# Designing a minibinder against a Methanosarcina peptidase C39-like protein

The target is a peptidase C39-like domain-containing protein from Methanosarcina.

Target sequence: MVPDEPTTETKPGVCSIYEQKSKNEIDENLKEWKKSDELTKFIESAAIKKGVNINTSVTEGDIKKLSDDLTTVATSTSKYLDTTLYGQENDHYCAPACGQMIAKYYGVTHTQNFIYQKMGPGYDIGGNVYNKNQLNYYKPTAGLNKPNSVYVTTFTFSNAVSEINNNRPFVSIKDSHSRVCSGYLSSYPDYYLAIDDPLPEDYGYSFMEGFGSEDYRVYVRS

Starting binder: MSEERKEEARELLERIVRFVMRRDRGYEEFKSMAKELIEFIEEIPDDDAAEAFSLLIQLVRELQKEHPNPFAMYLLVERIARLILR

Here is the predicted structure of the unmutated complex.
Amino acid sequence: MVPDEPTTETKPGVCSIYEQKSKNEIDENLKEWKKSDELTKFIESAAIKKGVNINTSVTEGDIKKLSDDLTTVATSTSKYLDTTLYGQENDHYCAPACGQMIAKYYGVTHTQNFIYQKMGPGYDIGGNVYNKNQLNYYKPTAGLNKPNSVYVTTFTFSNAVSEINNNRPFVSIKDSHSRVCSGYLSSYPDYYLAIDDPLPEDYGYSFMEGFGSEDYRVYVRS
Amino acid sequence: MSEERKEEARELLERIVRFVMRRDRGYEEFKSMAKELIEFIEEIPDDDAAEAFSLLIQLVRELQKEHPNPFAMYLLVERIARLILR
């Protein structure tokens, strides 16, 4: 039996105090980081003082090469999928924003409004999408056409590894809030998921999260 | 470096790893940690130090992005750690 649709899952991911504070801090920190020629120059001065030459004409990180190099010489394993981060366009669009990120990974451009209409709102006030309703976008040909997509309530870290190794980003759901898992890092005894979070609103945020606190997942499968 | 000094470096590197994984990454907090890290980089062989400084600049450039990639930053810090803790 599919678990009953819990009413608590329909509260929007309203970390409004957290997300608004975090967005303001991100904006302030970006100003500070954009002034960080000072820090780069400090590092360069330290290299000069040490008497070493450094290559300041570095290419933007090649995540695959960095991951491959570490995997080759360490006991850790990792993989990252090149997903696009989108911020949710309103306070109840975490699931549609995840759909947008996953669609973009497969080369499909859909708006969050289109995805929302396909998923359908829940029954409570606020228009949130119930977690399982996300399949109404992923499975049909009128949506993303991934007919073997599934909603699951039991899963492991190894399940995430399998999805990512098969080049399938997926929806990671925690505290009634949907995020995209775009990668993993396994360095026993530590296990991490790469999370593209559609909060803060209009901004989004990417981070690494220790495995163990997810409530549900939606796997997106052809 | 002595084993005691390596343990101090390891503790700093673990702080930096937790920092790059967080949502909230303050510039002044990182600047303080970077200054400490540079002291350890100055203590390792020249070829390793050159590589570690280059990686640290890459890390700063990633942190400067509107949307830093936390996976890339983690890998950069781990690579710096391997050079320092060799």
């Amino acid at each position: 039996m599919v678990p009953d649709e819990p009413t608590t899952e329909t509260k929007p991911g309203v970390c409004s105090i957290y997300e608004q504070k975090s967005k303001n801090e991100i904006d302030e920190n970006l100003k500070e980081w954009k002034k960080s020629d000072e820090l780069t120059k400090f590092i360069e001065s330290a290299a000069i003082k040490k008497g070493v030459n450094i290559n300041t004409s570095v290419t933007e990180g090649d995540i695959k090469k960095l991951s491959d190099d570490l995997t080759t010489v360490a006991t850790s394993t990792s993989k990252y999928l090149d997903t696009t981060l989108y911020g949710q366009e309103n306070d109840h669009y975490c699931a549609p924003a995840c759909g947008q990120m996953i669609a973009k990974y497969y080369g499909v451009t859909h708006t969050q409004n289109f995805i929302y209409q396909k998923m359908g709102p829940g029954y409570d006030i606020g228009g949130n999408v119930y977690n399982k309703n996300q399949l109404n976008y992923y499975k049909p040909t009128a949506g993303l056409n991934k007919p073997n997509s599934v909603y699951v309530t039991t899963f492991t870290f190894s399940n995430a590894v399998s999805e990512i190794n098969n080049n399938r980003p997926f929806v990671s759901i925690k505290d009634s809030h949907s995020r995209v898992c775009s990668g993993y890092l396994s360095s026993y005894p530590d296990y991490y998921l790469a999370i593209d979070d559609p909060l803060p609103e209009d901004y989004g945020y990417s981070f690494m999260e220790g495995f163990g606190s997810e409530d549900y997942r939606v796997y997106v499968r052809s | 470096m002595s084993e005691e000094r390596k343990e101090e470096a390891r503790e700093l590197l673990e702080r930096i790893v937790r920092f790059v994984m967080r949502r909230d990454r303050g510039y002044e907090e990182f600047k303080s940690m970077a200054k400490e890290l540079i002291e350890f980089i100055e203590e390792i062989p020249d070829d390793d130090a050159a590589e570690a400084f280059s990686l640290l600049i890459q890390l700063v450039r990633e942190l400067q992005k509107e949307h830093p990639n936390p996976f890339a930053m983690y890998l950069l810090v781990e690579r710096i750690a391997r050079l320092i803790l060799r």

Every structure and binding outcome here is a computed prediction, and none has been measured.

1. In the starting binder, loop residue Glu66 touches target Leu30 and Tyr203. On helix 4, Leu75 lies against target Leu66, Ser67 and Leu70, and Arg79 forms a salt bridge with target Asp69. What does E66A/L75P/R79Q do? Result: Predicted affinity holds about level, so the starting design remains the incumbent, the best so far. Ala66 makes a backbone hydrogen bond to Tyr203, Pro75 keeps Leu66 and Ser67, and Gln79 touches Leu66. Proline usually strains a helix, and the contacts do not explain its tolerance here.

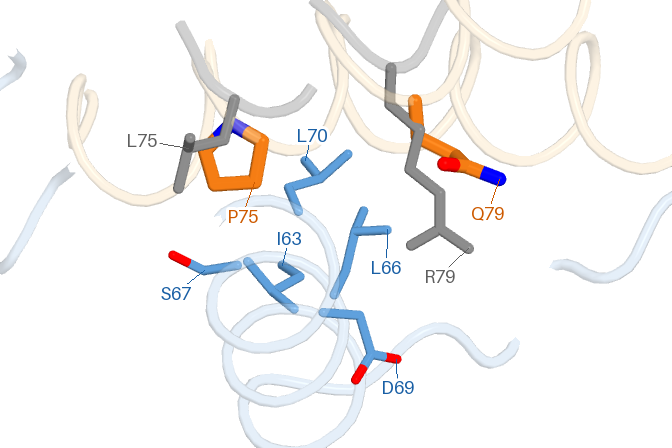
L75P and R79Q near target Leu66, Ser67, Asp69 and Leu70, with old side chains gray, new ones orange and target residues blue. Only one of the repeated predictions is pictured each time, with dashes for its possible hydrogen bonds; the discussion ignores those that don't recur across predictions.

2. Binder Met21, on helix 1, rests against target Tyr192 and Met208. Tyr27, on helix 2, meets target Glu32, Trp33 and Ser36, while loop residue His67 contacts target Leu85 and Tyr203. How does M21S/Y27L/H67R compare? Result: Predicted binding is weaker, and the variant is dropped. Leu27 loses Ser36, Arg67 adds a hydrogen bond to the target's Gly204 backbone, and Ser21 only grazes target Phe207 and Met208. Lost hydrophobic contact at 21 is a plausible cause, though this variant cannot separate the edits.

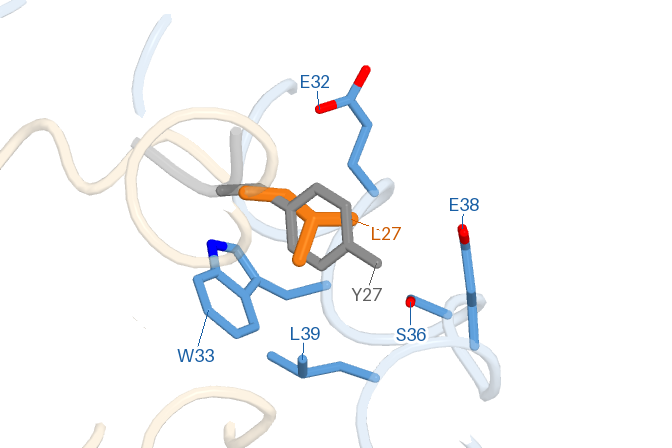
Y27L beside target Glu32, Trp33 and Ser36.

3. Binder Tyr27 lays its ring along the target helix bearing Glu32, Trp33 and Ser36. What follows from Y27Q? Result: Predicted affinity scarcely moves, and the incumbent stays. Gln27 still touches Glu32 and Trp33 and hydrogen-bonds to the Glu32 backbone, suggesting that an aromatic ring is optional here.

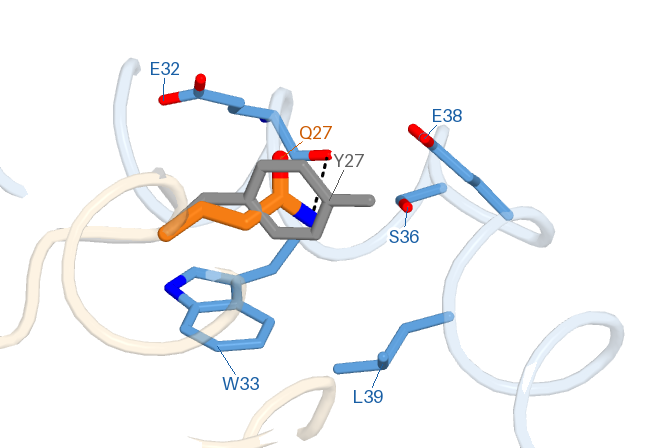
Y27Q with target Glu32, Trp33 and Ser36.

4. Binder Ala72, on helix 4, touches target Ile63. What is the effect of A72K? Result: Predicted affinity rises, and this variant becomes the incumbent. Lys72 retains Ile63 and forms a salt bridge with target Glu60. Lysine probably suits the site because its hydrocarbon stem can lie against the isoleucine while its charged tip reaches the acid.

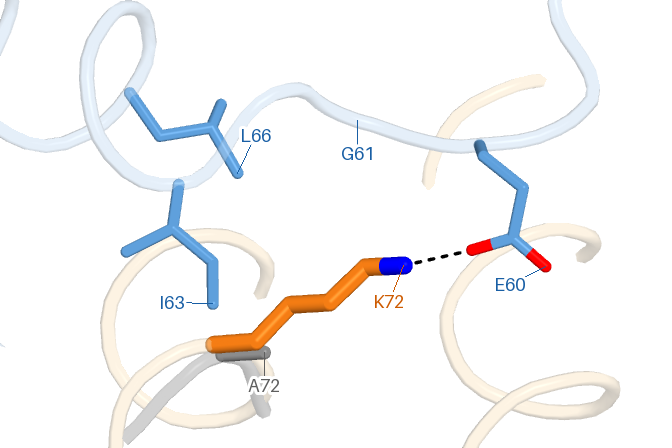
A72K near target Glu60, Ile63 and Leu66.

5. Binder loop residue Arg25 hydrogen-bonds through its backbone to target Asn29 and Trp33, and through its side chain to the backbone of target Ser206. How does R25W fare? Result: Predicted binding is about as strong as before, so the edit is not kept. Trp25 loses the Ser206 bond but preserves the backbone ones, which may explain why so different a side chain is accepted.

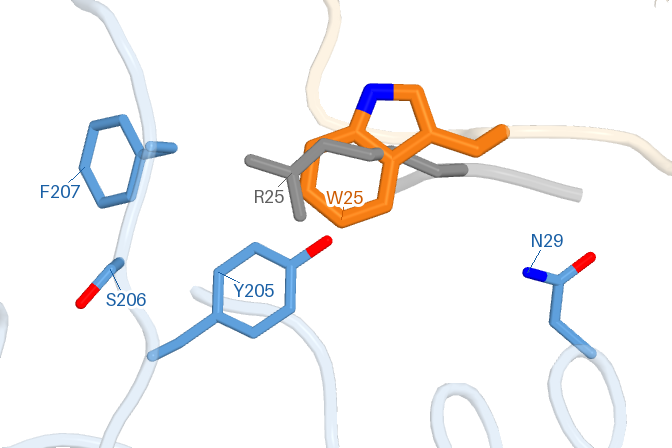
R25W among target Asn29, Tyr205, Ser206 and Phe207.

6. Binder loop residue Arg23 touches target Tyr18, Tyr205 and Phe207 and pairs with Asp197. Binder Tyr27 contacts target Glu32 and Trp33 and now hydrogen-bonds to Glu38. Phe53, on helix 3, covers target Ile43, Ala46, Ala47, Lys50, Val52 and Ile54. What comes of R23W/Y27F/F53I? Result: There is little change in predicted affinity, and the incumbent stands. Trp23 lies against target Lys21 and Tyr205 without the salt bridge, Phe27 reaches Leu39, and Ile53 keeps only Ala46, Ala47 and Ile54. Gains may offset losses, including a new salt bridge from binder Glu42 to target Lys49.

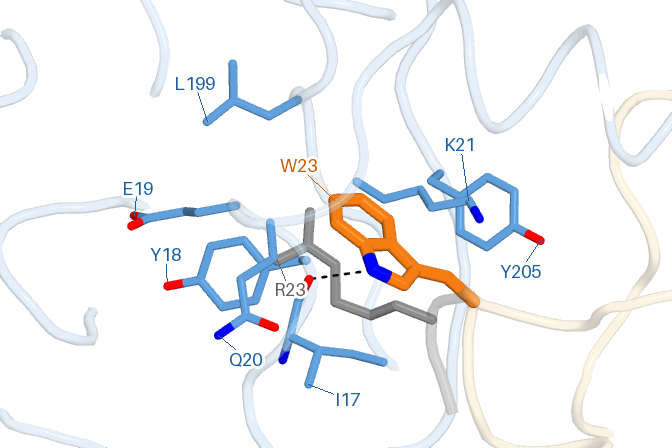
R23W near target Tyr18, Lys21 and Tyr205.

7. Binder Arg82, near the end of helix 4, just brushes target Val73. What does R82K do? Result: Predicted affinity is essentially unchanged, and arginine stays. Lys82 makes similarly faint contact with target Leu70. Exchanging positive side chains at the rim of the interface probably gives the target little to distinguish.

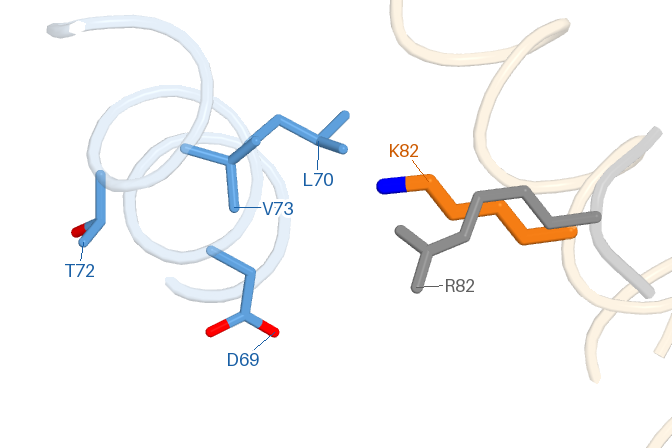
R82K beside target Asp69, Leu70 and Val73.

8. Binder Glu66, in the loop between helices 3 and 4, touches target Tyr203 and bonds to it through its own backbone. How does E66P compare? Result: Predicted binding is stronger, and Pro66 joins Lys72 in the incumbent. Proline keeps the backbone hydrogen bond and adds no contact of its own. Its ring may hold the loop in a suitable shape, although shifts elsewhere, such as binder Tyr27 meeting target Lys35, could contribute.

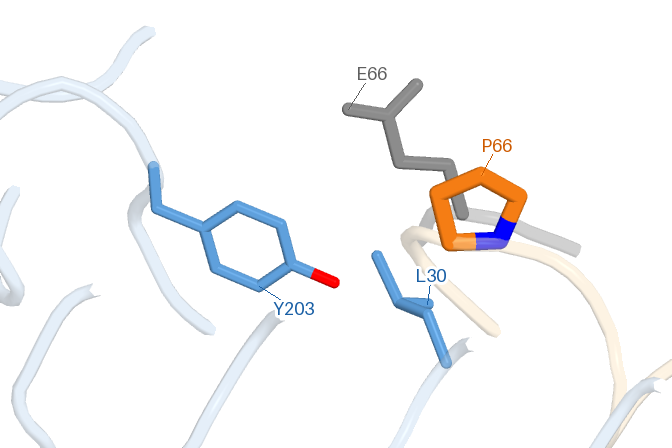
E66P with target Leu30 and Tyr203.

9. Binder Gln58, on helix 3, sits against target Val58. What happens with Q58E? Result: Predicted affinity falls, and the incumbent is retained. Glu58 still touches Val58, so its own contacts offer no explanation. An unpaired charge beside a hydrophobic residue could be costly, though that cost may depend on the surrounding residues.

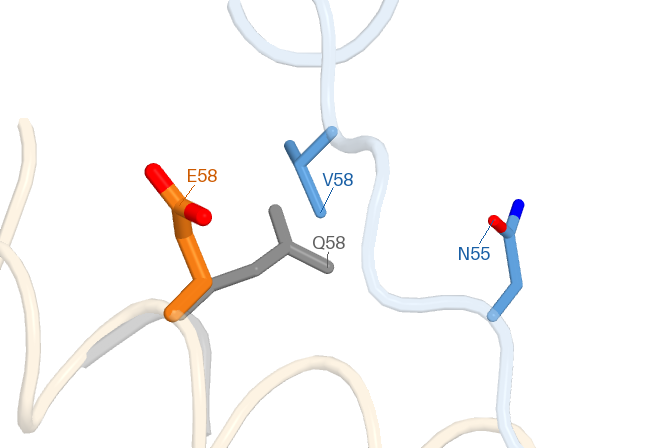
Q58E near target Asn55 and Val58.

10. Binder Lys31, on helix 2, grazes target Leu39, and Gln58 touches target Val58. Phe71, on helix 4, lies over the target strand carrying Ser78, Lys79 and Tyr80. How does K31R/Q58E/F71M fare? Result: Predicted affinity rises, and all three edits enter the incumbent. Arg31 remains marginal, while Glu58 adds target Ile63. Met71 gives up Lys79 but reaches target Tyr184, Leu185 and Met208, so its flexible chain may fit between these side chains better than a rigid ring. Since Q58E alone lowers predicted affinity, the other edits probably offset it or alter its setting, but neither is tested separately.

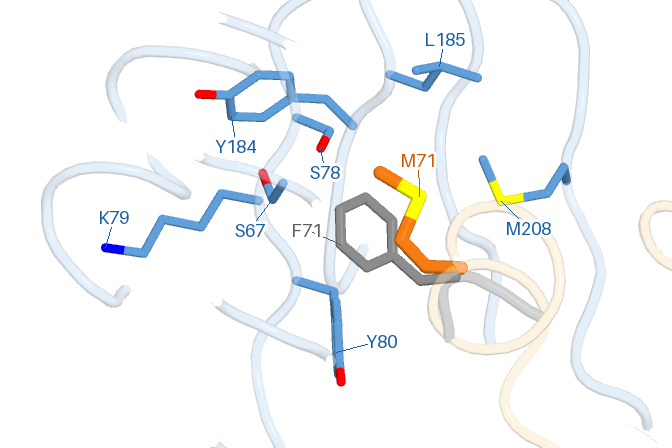
F71M among target Ser78, Tyr80, Tyr184, Leu185 and Met208.

11. Binder Ala50, on helix 3, touches Val52 in a target loop. What is the effect of A50G? Result: Predicted binding stays about the same, and alanine is kept. Gly50 is only loosely in touch with target Val52 and Asn53, suggesting that the methyl group contributes little.

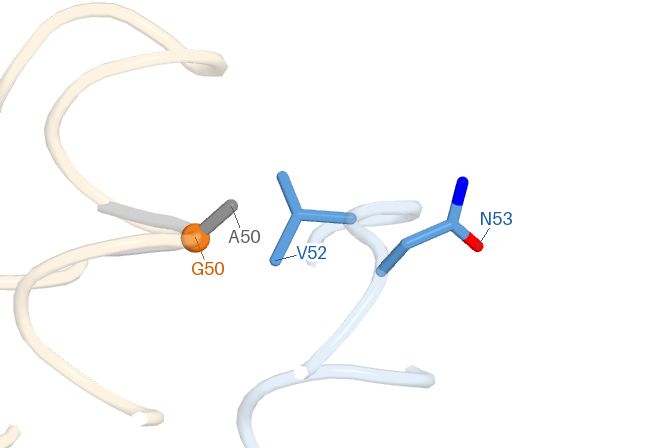
A50G beside target Val52 and Asn53.

12. Binder loop residue Arg22 skims target Phe207. Tyr27 contacts target Glu32, Trp33, Lys35 and Ser36, hydrogen-bonding to the Lys35 backbone, and Ile38 on helix 2 meets target Phe42 and Ile43. What follows from R22P/Y27H/I38W? Result: Predicted affinity falls sharply, and the variant is discarded. Pro22 makes a backbone hydrogen bond to target Tyr205, His27 bonds to Ser36 but leaves Lys35, and Trp38 adds Ala46. Binder Glu28 also loses its salt bridge with target Lys35. Proline might distort the loop, or tryptophan crowd the facing helix, but no single edit can be blamed.

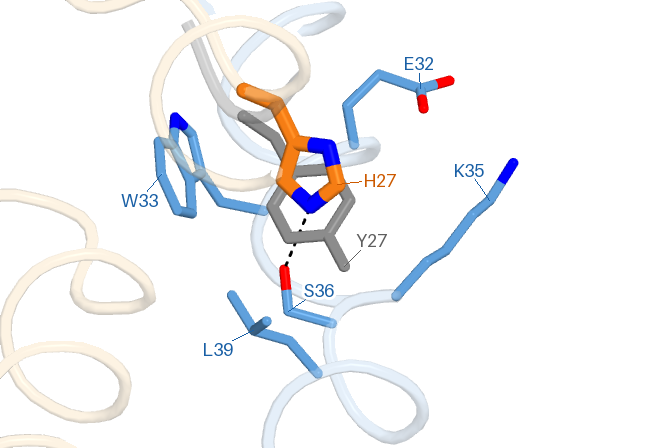
Y27H with target Glu32, Trp33, Lys35 and Ser36.

13. Binder Met21 nestles against target Tyr192 and Met208, and its backbone hydrogen-bonds to that of Met208. What does M21K do? Result: Predicted binding is much weaker, so methionine stays. Lys21 makes only glancing contact with target Leu185, Tyr192 and Met208, and the backbone bond disappears. Nearby, binder Arg23 and Asp24 lose their salt bridges to target Asp197 and Lys21. Together with the serine in variant 2, this suggests that the patch needs a substantial nonpolar side chain.

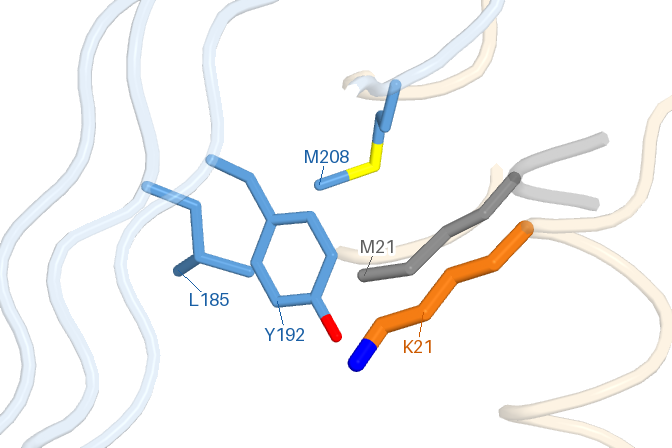
M21K near target Leu185, Tyr192 and Met208.

14. Binder Leu75, on helix 4, fits against target Leu66, Ser67 and Tyr80. How does L75H compare? Result: Predicted affinity falls steeply, and the incumbent stands. His75 hydrogen-bonds to target Ser67 and Ser78 and touches Leu70, but abandons Leu66 and Tyr80. The new bonds apparently cannot repay the cost of placing a polar ring in this largely hydrophobic site. The proline tolerated in variant 1 is nonpolar and keeps Leu66, which fits that reading.

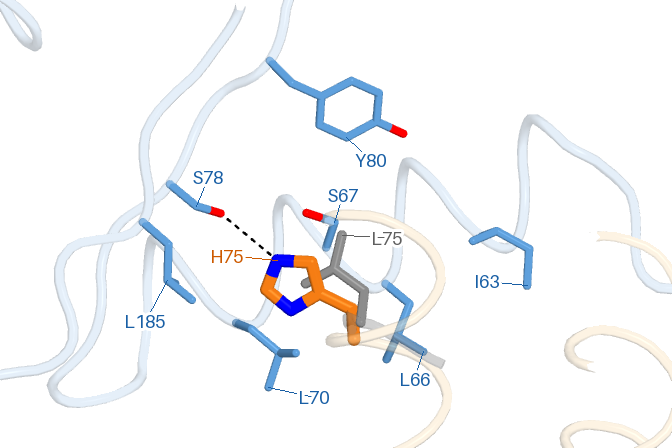
L75H among target Leu66, Ser67, Leu70, Ser78 and Tyr80.

15. Binder Tyr27 lies along target Glu32, Trp33, Lys35 and Ser36, with its hydroxyl bonded to the Lys35 backbone. What comes of Y27F? Result: Predicted affinity is about the same, and tyrosine is retained. Phe27 loses the hydrogen bond, keeps the other contacts and adds target Leu39. As with glutamine in variant 3, continued contact with Glu32 and Trp33 goes with little change, and the hydroxyl appears dispensable.

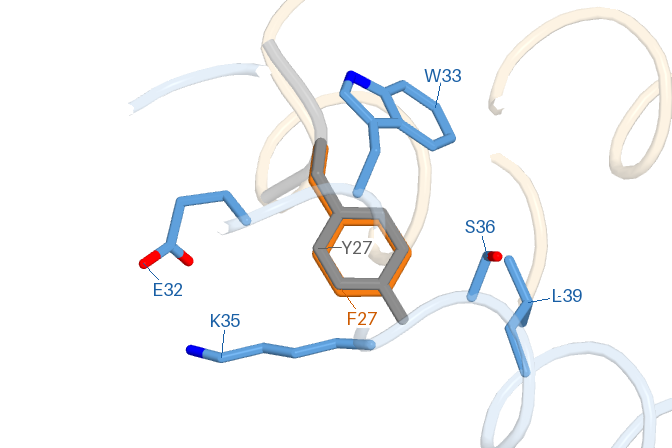
Y27F beside target Glu32, Trp33, Lys35, Ser36 and Leu39.

The best design overall is variant 10, carrying K31R/Q58E/E66P/F71M/A72K. Its predicted binding is far stronger than that of the starting binder, and its interface is modelled with confidence.

Final binder: MSEERKEEARELLERIVRFVMRRDRGYEEFRSMAKELIEFIEEIPDDDAAEAFSLLIELVRELQKPHPNPMKMYLLVERIARLILR

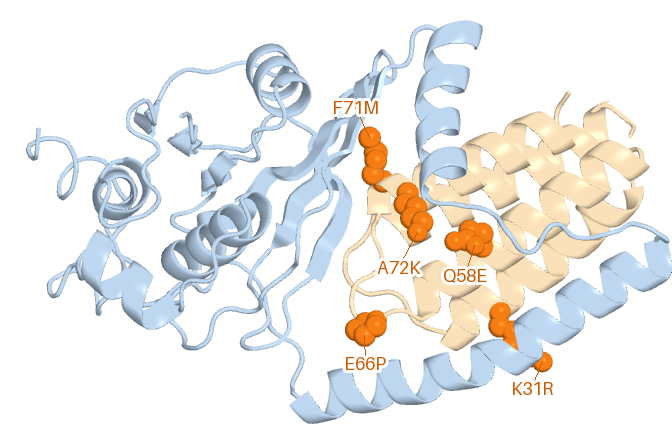
The whole final complex, with the target pale blue, the binder pale orange and side chains that differ from the start shown as orange spheres.

The predictions favor nonpolar side chains at two sensitive binder positions: methionine at 21, against target Tyr192 and Met208, and leucine at 75, against target Leu66 and Tyr80. They also favor lysine at 72, within reach of target Glu60, and proline in the loop at 66. Methionine at 71 fits among target Tyr80, Tyr184, Leu185 and Met208, though its benefit is seen only in combination.

Binder Phe30, Ile38, Phe53, Leu56, Ile57 and Val60 supply a further hydrophobic surface along the target stretch from Trp33 to Ile54, a role inferred mainly from the modelled contacts. Binder positions 25, 27, 50 and 82 accept the single substitutions tried, with no clear predicted gain.

The predictions argue against lysine at 21, histidine at 75, glutamate at 58 on its own, and the combinations M21S/Y27L/H67R and R22P/Y27H/I38W. Overall, they favor keeping the hydrophobic patches covered and adding charge where an opposite charge on the target can meet it.